Student: The target is the DUF1931 domain-containing protein from Massilia sp. KIM.

Target sequence: MAVMNIPKFERFFRAAASLDIDKEDLRRYDEFVNREIADLLVRGQATAKANDRDVIEPHDLPITKGLQESIHAFRALDEDIALQDVLDQLTRLPVLDMEYSDETRARLPEIAGGLSVALARSFKIVDPDLKNPMSRDWDKAFKLFDLLL

Starting minibinder: SEDEELIRKLRRLLRKVRRLRDSGIGREAFRRRLHRLKREFASLIAEYDAWYAERGGDSERAREMSALLSEIFNILVELKEEAERRQ

Modelled complex:
């Protein structure tokens, strides 16, 4: 497990969706973020290859309109929290047979932040009154997130 | 009236996902229809979020809308699994 700044995550989820996450939830969060980032990069590799390029650029990443909106929301929420710096350390690049541009690498923390906003909102769609997610709530939120992205 | 309109849209979407579940249409048509319904669901979630934020979120209407969203969600998960099995 990478070094986690638990207070920043607690502040983030409280600000984004009035959720009280705890230390045990951070494992699931870590798995989520890195799974989704890896998926975006694998699909970005496919796009770069289809256009006869050997470097993944930011425009190769399949960023939906919904995720773009979540990235905007993350930037606003994060002005007072600075979670983006922690996400930079958390995000792990998958091993691919293609390199990542410096610009692609630089954007990953805010993309992870946008994914985090989308995840937090998913909990509230499944149960608007949810405050303390349990294992079942995490499973439902992952299913909802996968359905929408 | 805004809440009544949103409930009507949610009920309409619920009917659409139920019809797709019960349909016998071909694999490609099923996936195209499912894709469109997922986008419609995402749009209604955005409308619900805006309505919820404005209203404070603890009303009988909020519970009614949440129940509709949850049912649509459960059916869409079922349909997604069905689409994957047909591959």
């Amino acid at each position: 497990m990478a070094v986690m700044n638990i207070p920043k995550f607690e502040r983030f989820f409280r600000a984004a969706a009035s959720l009280d996450i705890d230390k045990e939830d951070l494992r699931r969060y870590d798995e989520f973020v890195n799974r989704e980032i890896a998926d975006l990069l694998v699909r970005g590799q496919a796009t770069a290859k289809a256009n006869d390029r050997d470097v993944i650029e930011p425009h190769d990443l399949p960023i939906t309109k919904g995720l773009q909106e979540s990235i905007h929301a993350f930037r606003a929420l994060d002005e007072d929290i600075a979670l983006q710096d922690v996400l930079d350390q958390l995000t792990r690049l998958p091993v691919l047979d293609m390199e990542y541009s410096d610009e692609t690498r630089a954007r990953l923390p805010e993309i992870a932040g946008g994914l985090s906003v989308a995840l937090a909102r998913s909990f509230k769609i499944v149960d608007p009154d949810l405050k303390n997610p349990m294992s079942r709530d995490w499973d439902k939120a992952f299913k909802l997130f996968d359905l929408l992205l | 009236s805004e809440d009544e309109e949103l409930i009507r849209k949610l009920r309409r979407l619920l009917r659409k996902v139920r019809r797709l579940r019960d349909s016998g249409i071909g694999r490609e048509a099923f996936r195209r229809r499912l894709h469109r319904l997922k986008r419609e669901f995402a749009s209604l979630i955005a409308e619900y979020d805006a309505w919820y934020a404005e209203r404070g979120g603890d009303s009988e209407r909020a519970r009614e809308m949440s129940a509709l969203l949850s049912e649509i969600f459960n059916i869409l998960v079922e349909l997604k699994e069905e689409a994957e099995r047909r591959q």

Tutor: Every structure and outcome here comes from prediction rather than measurement.

Student: How would you categorise the binder substitutions p.Ala42Gly and p.Phe73Glu together?

Tutor: Predicted to be affinity-reducing, with no reliable placement on the target. Binder Phe73, in helix 3, lies against target Lys143, Leu144 and Leu147, while Ala42, in helix 2, grazes target Leu148. Glutamate may suit those leucines poorly and glycine may loosen the helix, but their effects are not separated.

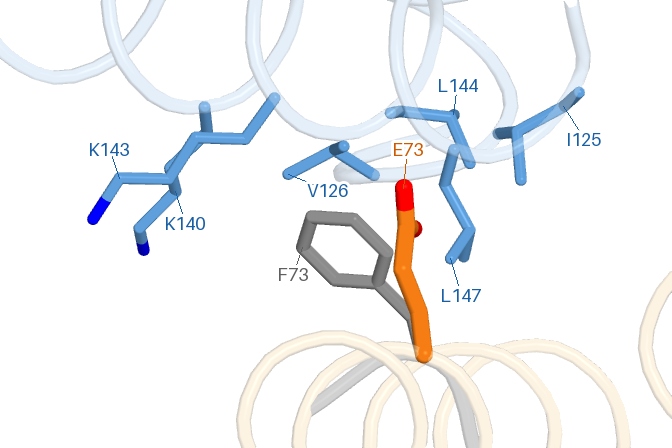
p.Phe73Glu laid onto the earlier pose near target Lys143, Leu144 and Leu147, with the old side chain gray, the new one orange and target residues blue. Each close-up shows one of several predicted models, with close polar atoms joined by dashes; some don't hold up in repeat predictions, and the text doesn't count them.

Student: Does p.Ile45Glu make the association less stable?

Tutor: No, predicted stability is about the same, but the pose changes. Binder Ile45, in helix 2, rests against target Ile125 and Leu148, whereas glutamate forms salt bridges with target Arg11 and Arg14. This does not show that the original site accepts a charge. The starting sequence remains the working design.

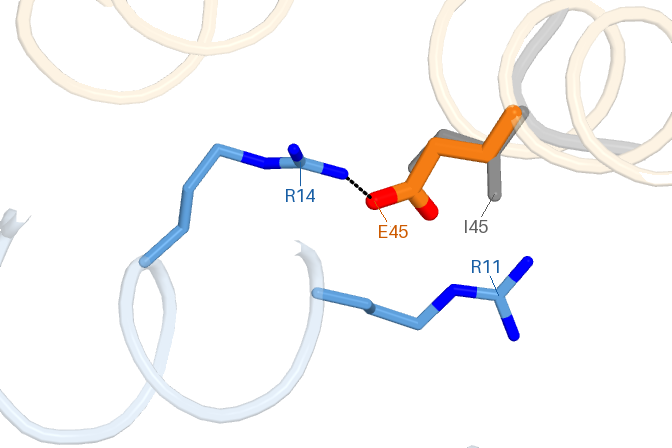
p.Ile45Glu with target Arg11 and Arg14, the old binder laid onto the new pose.

Student: Does p.Phe41Leu raise, lower or preserve binding?

Tutor: It preserves predicted binding and is not kept. Binder Phe41, in helix 2, touches target Leu144, Leu147 and Leu148; the smaller leucine reaches only Leu148. A new salt bridge between binder Asp49 and target Arg121 may compensate.

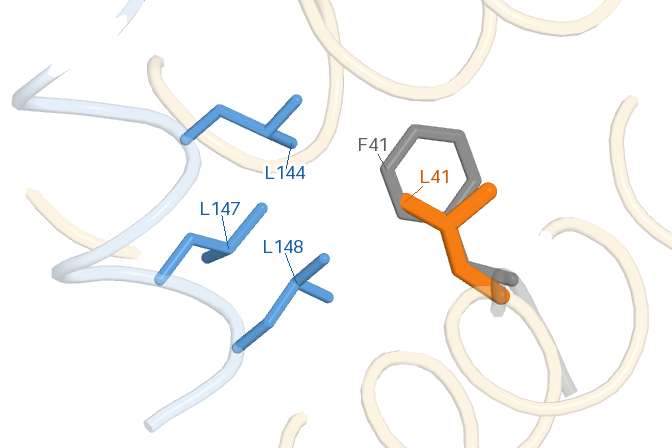
p.Phe41Leu with target Leu144, Leu147 and Leu148.

Student: Which category fits p.Lys38Tyr with p.Phe73Tyr?

Tutor: Affinity-reducing in the prediction, and the pose becomes uncertain. Binder Lys38, in helix 2, originally leans on target Leu147. A rigid ring may fit badly there, or the added hydroxyl at 73 may be unwelcome among the target's leucines.

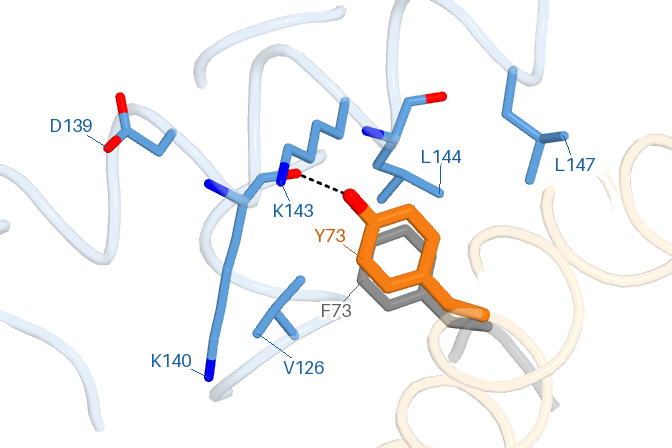
p.Phe73Tyr with target Lys143, Leu144 and Leu147.

Student: Is the association less stable with p.Phe73Asp?

Tutor: Yes, it is predicted to be less stable, with no dependable pose. This substitution isolates position 73. A short, charged side chain probably cannot replace the ring's cover over target Leu144 and Leu147, even with target Lys143 nearby.

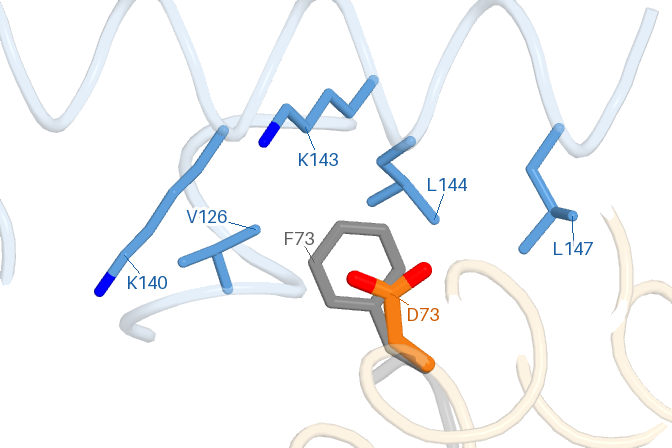
p.Phe73Asp laid onto the earlier pose near target Lys143, Leu144 and Leu147.

Student: Will p.Lys80Arg raise, lower or preserve binding?

Tutor: Modelled binding is preserved. Binder Lys80, in helix 3, brushes target Asp146 and Leu147. Arginine keeps the charge and sits more fully against Leu147, and binder Asp49 again pairs with target Arg121. Neither brings a clear gain, so lysine stays.

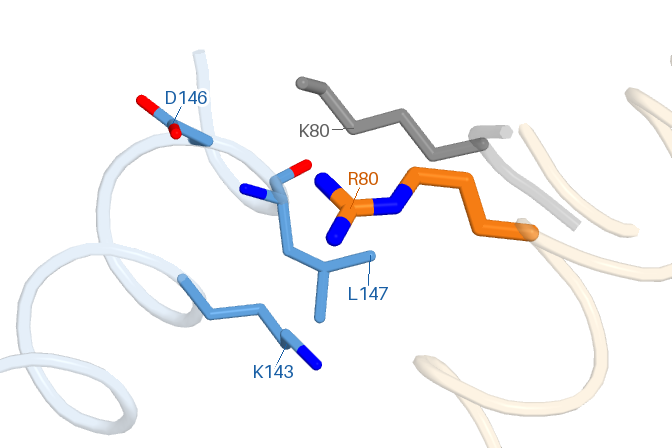
p.Lys80Arg with target Lys143, Asp146 and Leu147.

Student: How would you classify p.Ile45Ala with p.Lys80Arg?

Tutor: As affinity-reducing by prediction, with no settled pose. Since Arg80 alone is tolerated, suspicion falls on Ala45. It is probably too small to fill the space against target Ile125 and Leu148, and it lacks the charge that gives glutamate an alternative.

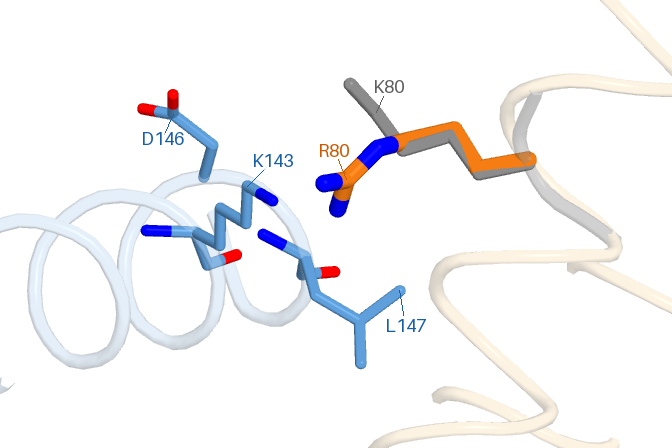
p.Lys80Arg laid onto the earlier pose near target Lys143, Asp146 and Leu147.

Student: Do p.Lys38Phe and p.Phe41Trp destabilise the association?

Tutor: Yes, computed stability falls and the placement is unreliable. Both original residues touch target Leu147, so bulkier replacements one helical turn apart may crowd it. Either could be responsible.

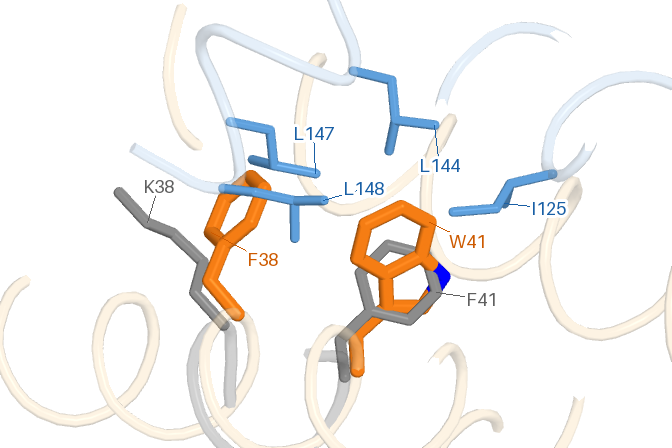
p.Lys38Phe and p.Phe41Trp laid onto the earlier pose near target Leu144, Leu147 and Leu148.

Student: Does p.Lys38Trp raise binding, lower it or preserve it?

Tutor: It lowers predicted binding, leaving no trustworthy pose. Every design with an aromatic residue at 38 has now lost ground, suggesting that a slender, flexible chain fits better beside target Leu147, or that the positive charge matters.

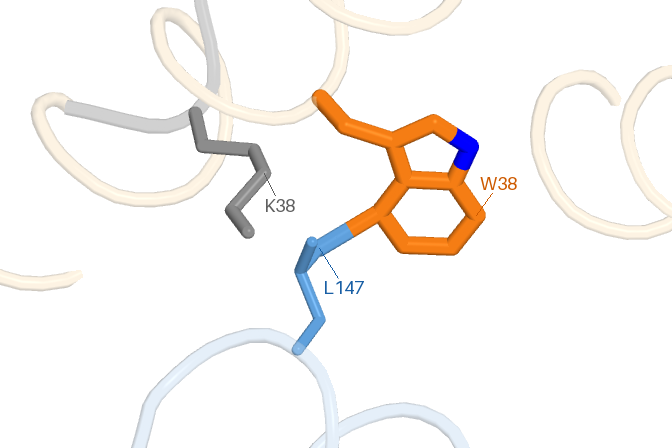
p.Lys38Trp with target Leu147.

Student: What is the category for p.Asp49Ser with p.Phe73Arg?

Tutor: Predicted affinity-reducing, and the binder has no clear placement. Binder Asp49, in helix 2, has no consistent contact in the working design. Arg73 is the likelier cause, since it replaces a ring with a positive charge near the target's leucines and Lys143, though it is not isolated.

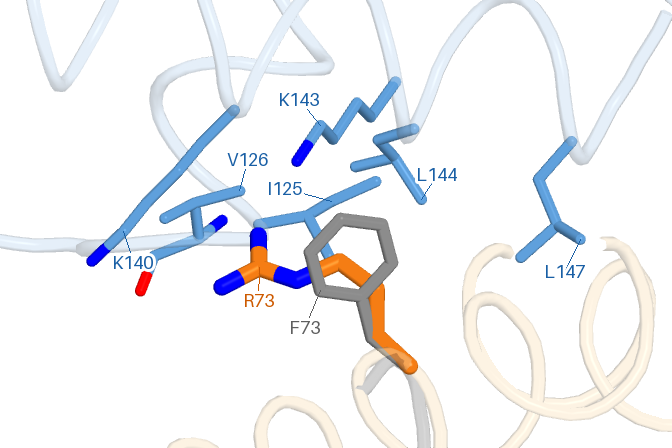
p.Phe73Arg laid onto the earlier pose near target Lys143, Leu144 and Leu147.

Student: Does p.Leu76Lys leave the association less stable?

Tutor: Yes, the prediction is less stable, without a convincing pose. Binder Leu76, in helix 3, meets target Leu147, and lysine probably spoils that nonpolar contact. The working design is still the starting sequence.

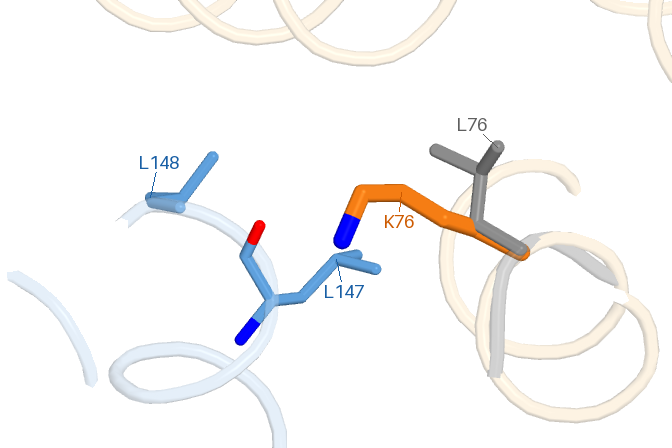
p.Leu76Lys laid onto the earlier pose near target Leu147 and Leu148.

Student: Do p.Lys38Arg and p.Ala67Ile raise, lower or preserve binding?

Tutor: They raise predicted binding, and both enter the working design. Binder Arg38 keeps the contact with target Leu147 and adds a hydrogen bond to its backbone. In helix 3, Ile67 just reaches target Pro128, where alanine has no steady contact. The hydrogen bond is a plausible explanation, but the gain belongs to the pair.

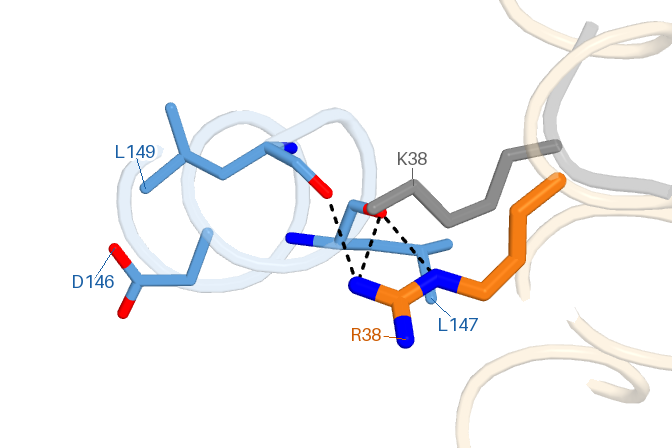
p.Lys38Arg with target Asp146, Leu147 and Leu149.

Student: How do you categorise p.Asp49Phe?

Tutor: Affinity-neutral in the prediction, so it is not kept. Binder Asp49 now skims target Arg121, whereas phenylalanine lies against Arg121 and target Ile125. The added nonpolar contact may only offset the loss of charge attraction.

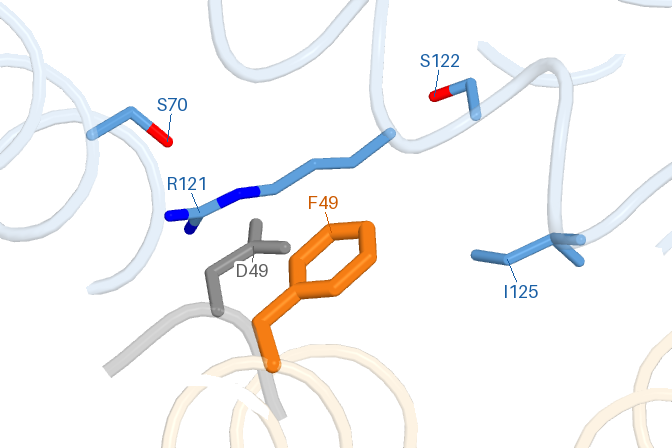
p.Asp49Phe with target Arg121 and Ile125.

Student: Is the complex less stable with p.Ala50Arg and p.Phe73Arg?

Tutor: Yes, it is predicted to be much less stable, with no credible pose. Binder Ala50, in helix 2, lightly touches target Glu69, while Phe73 now contacts target Val126 as well as Lys143, Leu144 and Leu147. Any attraction between Arg50 and Glu69 does not save the design. Losing the ring is the probable cause, although Arg50 may contribute.

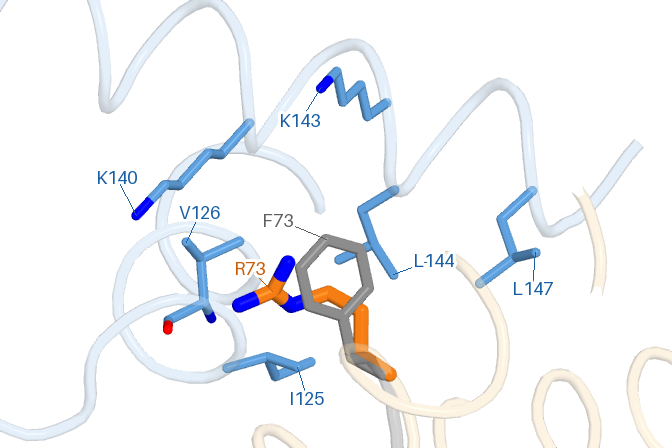
p.Phe73Arg laid onto the earlier pose near target Val126, Lys143, Leu144 and Leu147.

Student: Would p.Ser66Leu raise, lower or preserve binding?

Tutor: It greatly raises predicted binding and joins the working design. Binder Ser66, in helix 3, contacts only target Pro128. Leucine keeps that contact and extends to target Lys124 and Ile125, probably burying nonpolar surface that the small, polar serine leaves open.

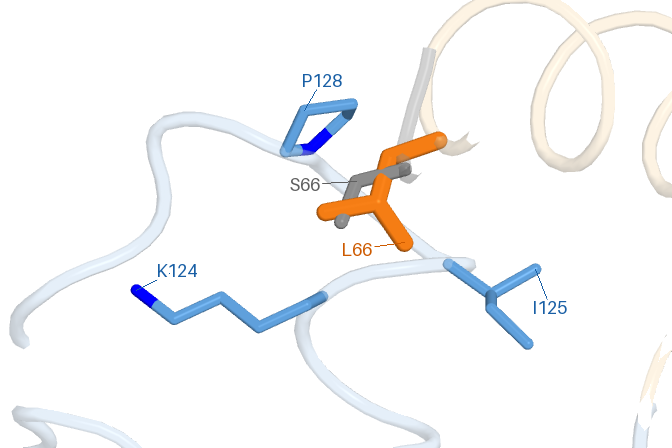
p.Ser66Leu with target Lys124, Ile125 and Pro128.

Student: Which category does p.Arg38Pro fall into?

Tutor: Strongly affinity-reducing, as predicted, so arginine stays. Binder Arg38 here hydrogen-bonds to the backbone of target Asp146 and Leu147. Proline still touches Leu147 but cannot donate those bonds, and it may also distort helix 2.

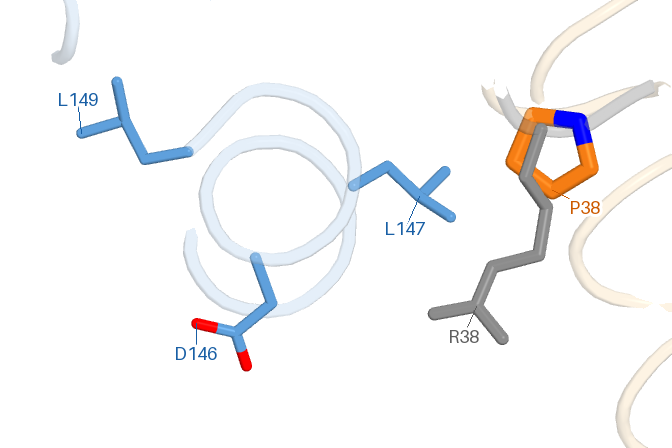
p.Arg38Pro with target Asp146, Leu147 and Leu149.

Student: Does p.Ala53Asn make the association less stable?

Tutor: No, the modelled association becomes more stable, and the working design takes it on. Binder Ala53, in helix 2, has no lasting contact, whereas asparagine hydrogen-bonds to target Arg121. Binder Tyr52 also settles against Arg121, and Ala50 against target Glu69, so the gain may reflect a closer fit along this stretch.

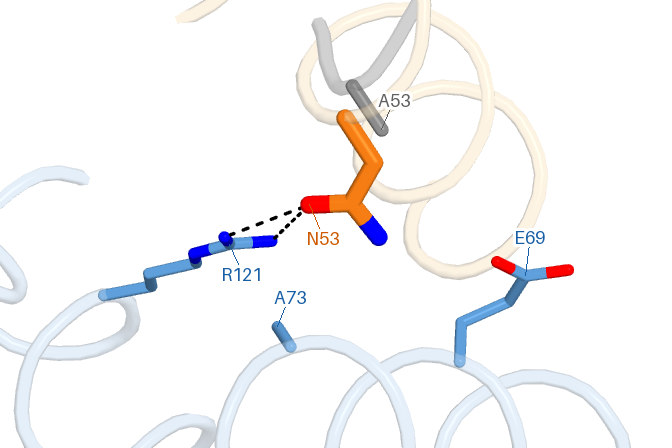
p.Ala53Asn with target Glu69, Ala73 and Arg121.

Student: Do p.Asp58Glu and p.Arg86Gln raise, lower or preserve binding?

Tutor: They preserve predicted binding and are not kept. Both lie in binder loops with no steady target contact beforehand. The longer Glu58 hydrogen-bonds to target Ser18, while Gln86 still has no regular partner. The contacts do not explain why the new bond brings no gain.

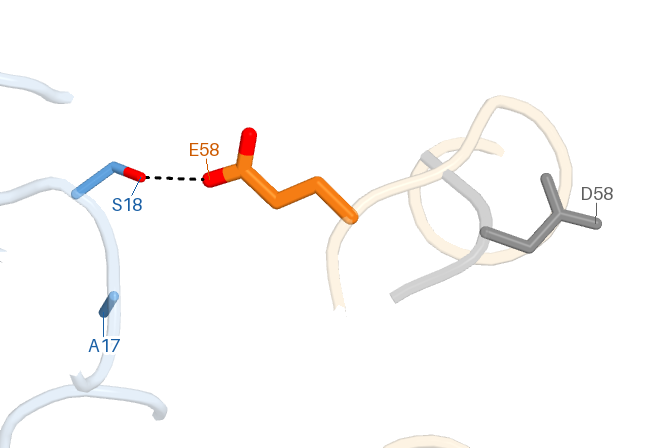
p.Asp58Glu with target Ala17 and Ser18, the old binder laid onto the new pose.

Student: Which design is best overall?

Tutor: The one carrying p.Lys38Arg, p.Ala53Asn, p.Ser66Leu and p.Ala67Ile. It is predicted to bind far better than the starting design, with a confidently modelled interface.

Its sequence is: SEDEELIRKLRRLLRKVRRLRDSGIGREAFRRRLHRLRREFASLIAEYDAWYNERGGDSERAREMLILLSEIFNILVELKEEAERRQ

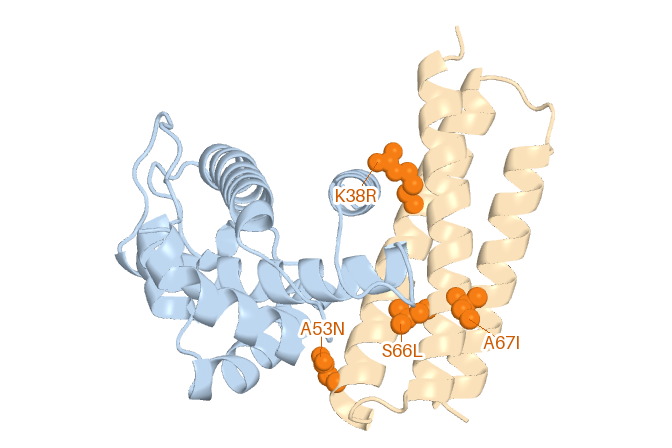
The final complex, with the target pale blue, the binder pale orange and side chains that differ from the start as orange spheres.

Student: What does this target want from a binder?

Tutor: The predictions favor a nonpolar centre on helices 2 and 3, covering target Ile125, Val126, Leu144, Leu147 and Leu148. That means phenylalanine at binder position 73, isoleucine at 45, leucine at 76, and phenylalanine or leucine at 41. Leucine at 66 extends the cover toward target Lys124 and Pro128 and gives the largest predicted gain.

Around that centre, they favor polar partners. Binder Arg38 and Arg39 hydrogen-bond to the backbone at the target's C-terminal end, while binder Asp49 and Asn53 engage target Arg121. Binder Arg63 pairs with target Asp129, and binder Glu81 with target Lys143, though those salt bridges and Arg39 are untested by substitution.

The predictions disfavor charge at binder positions 73 and 76, aromatic residues or proline at 38, and probably a small side chain at 45. Extra contact alone, as at 49, 58 and 80, need not improve predicted binding.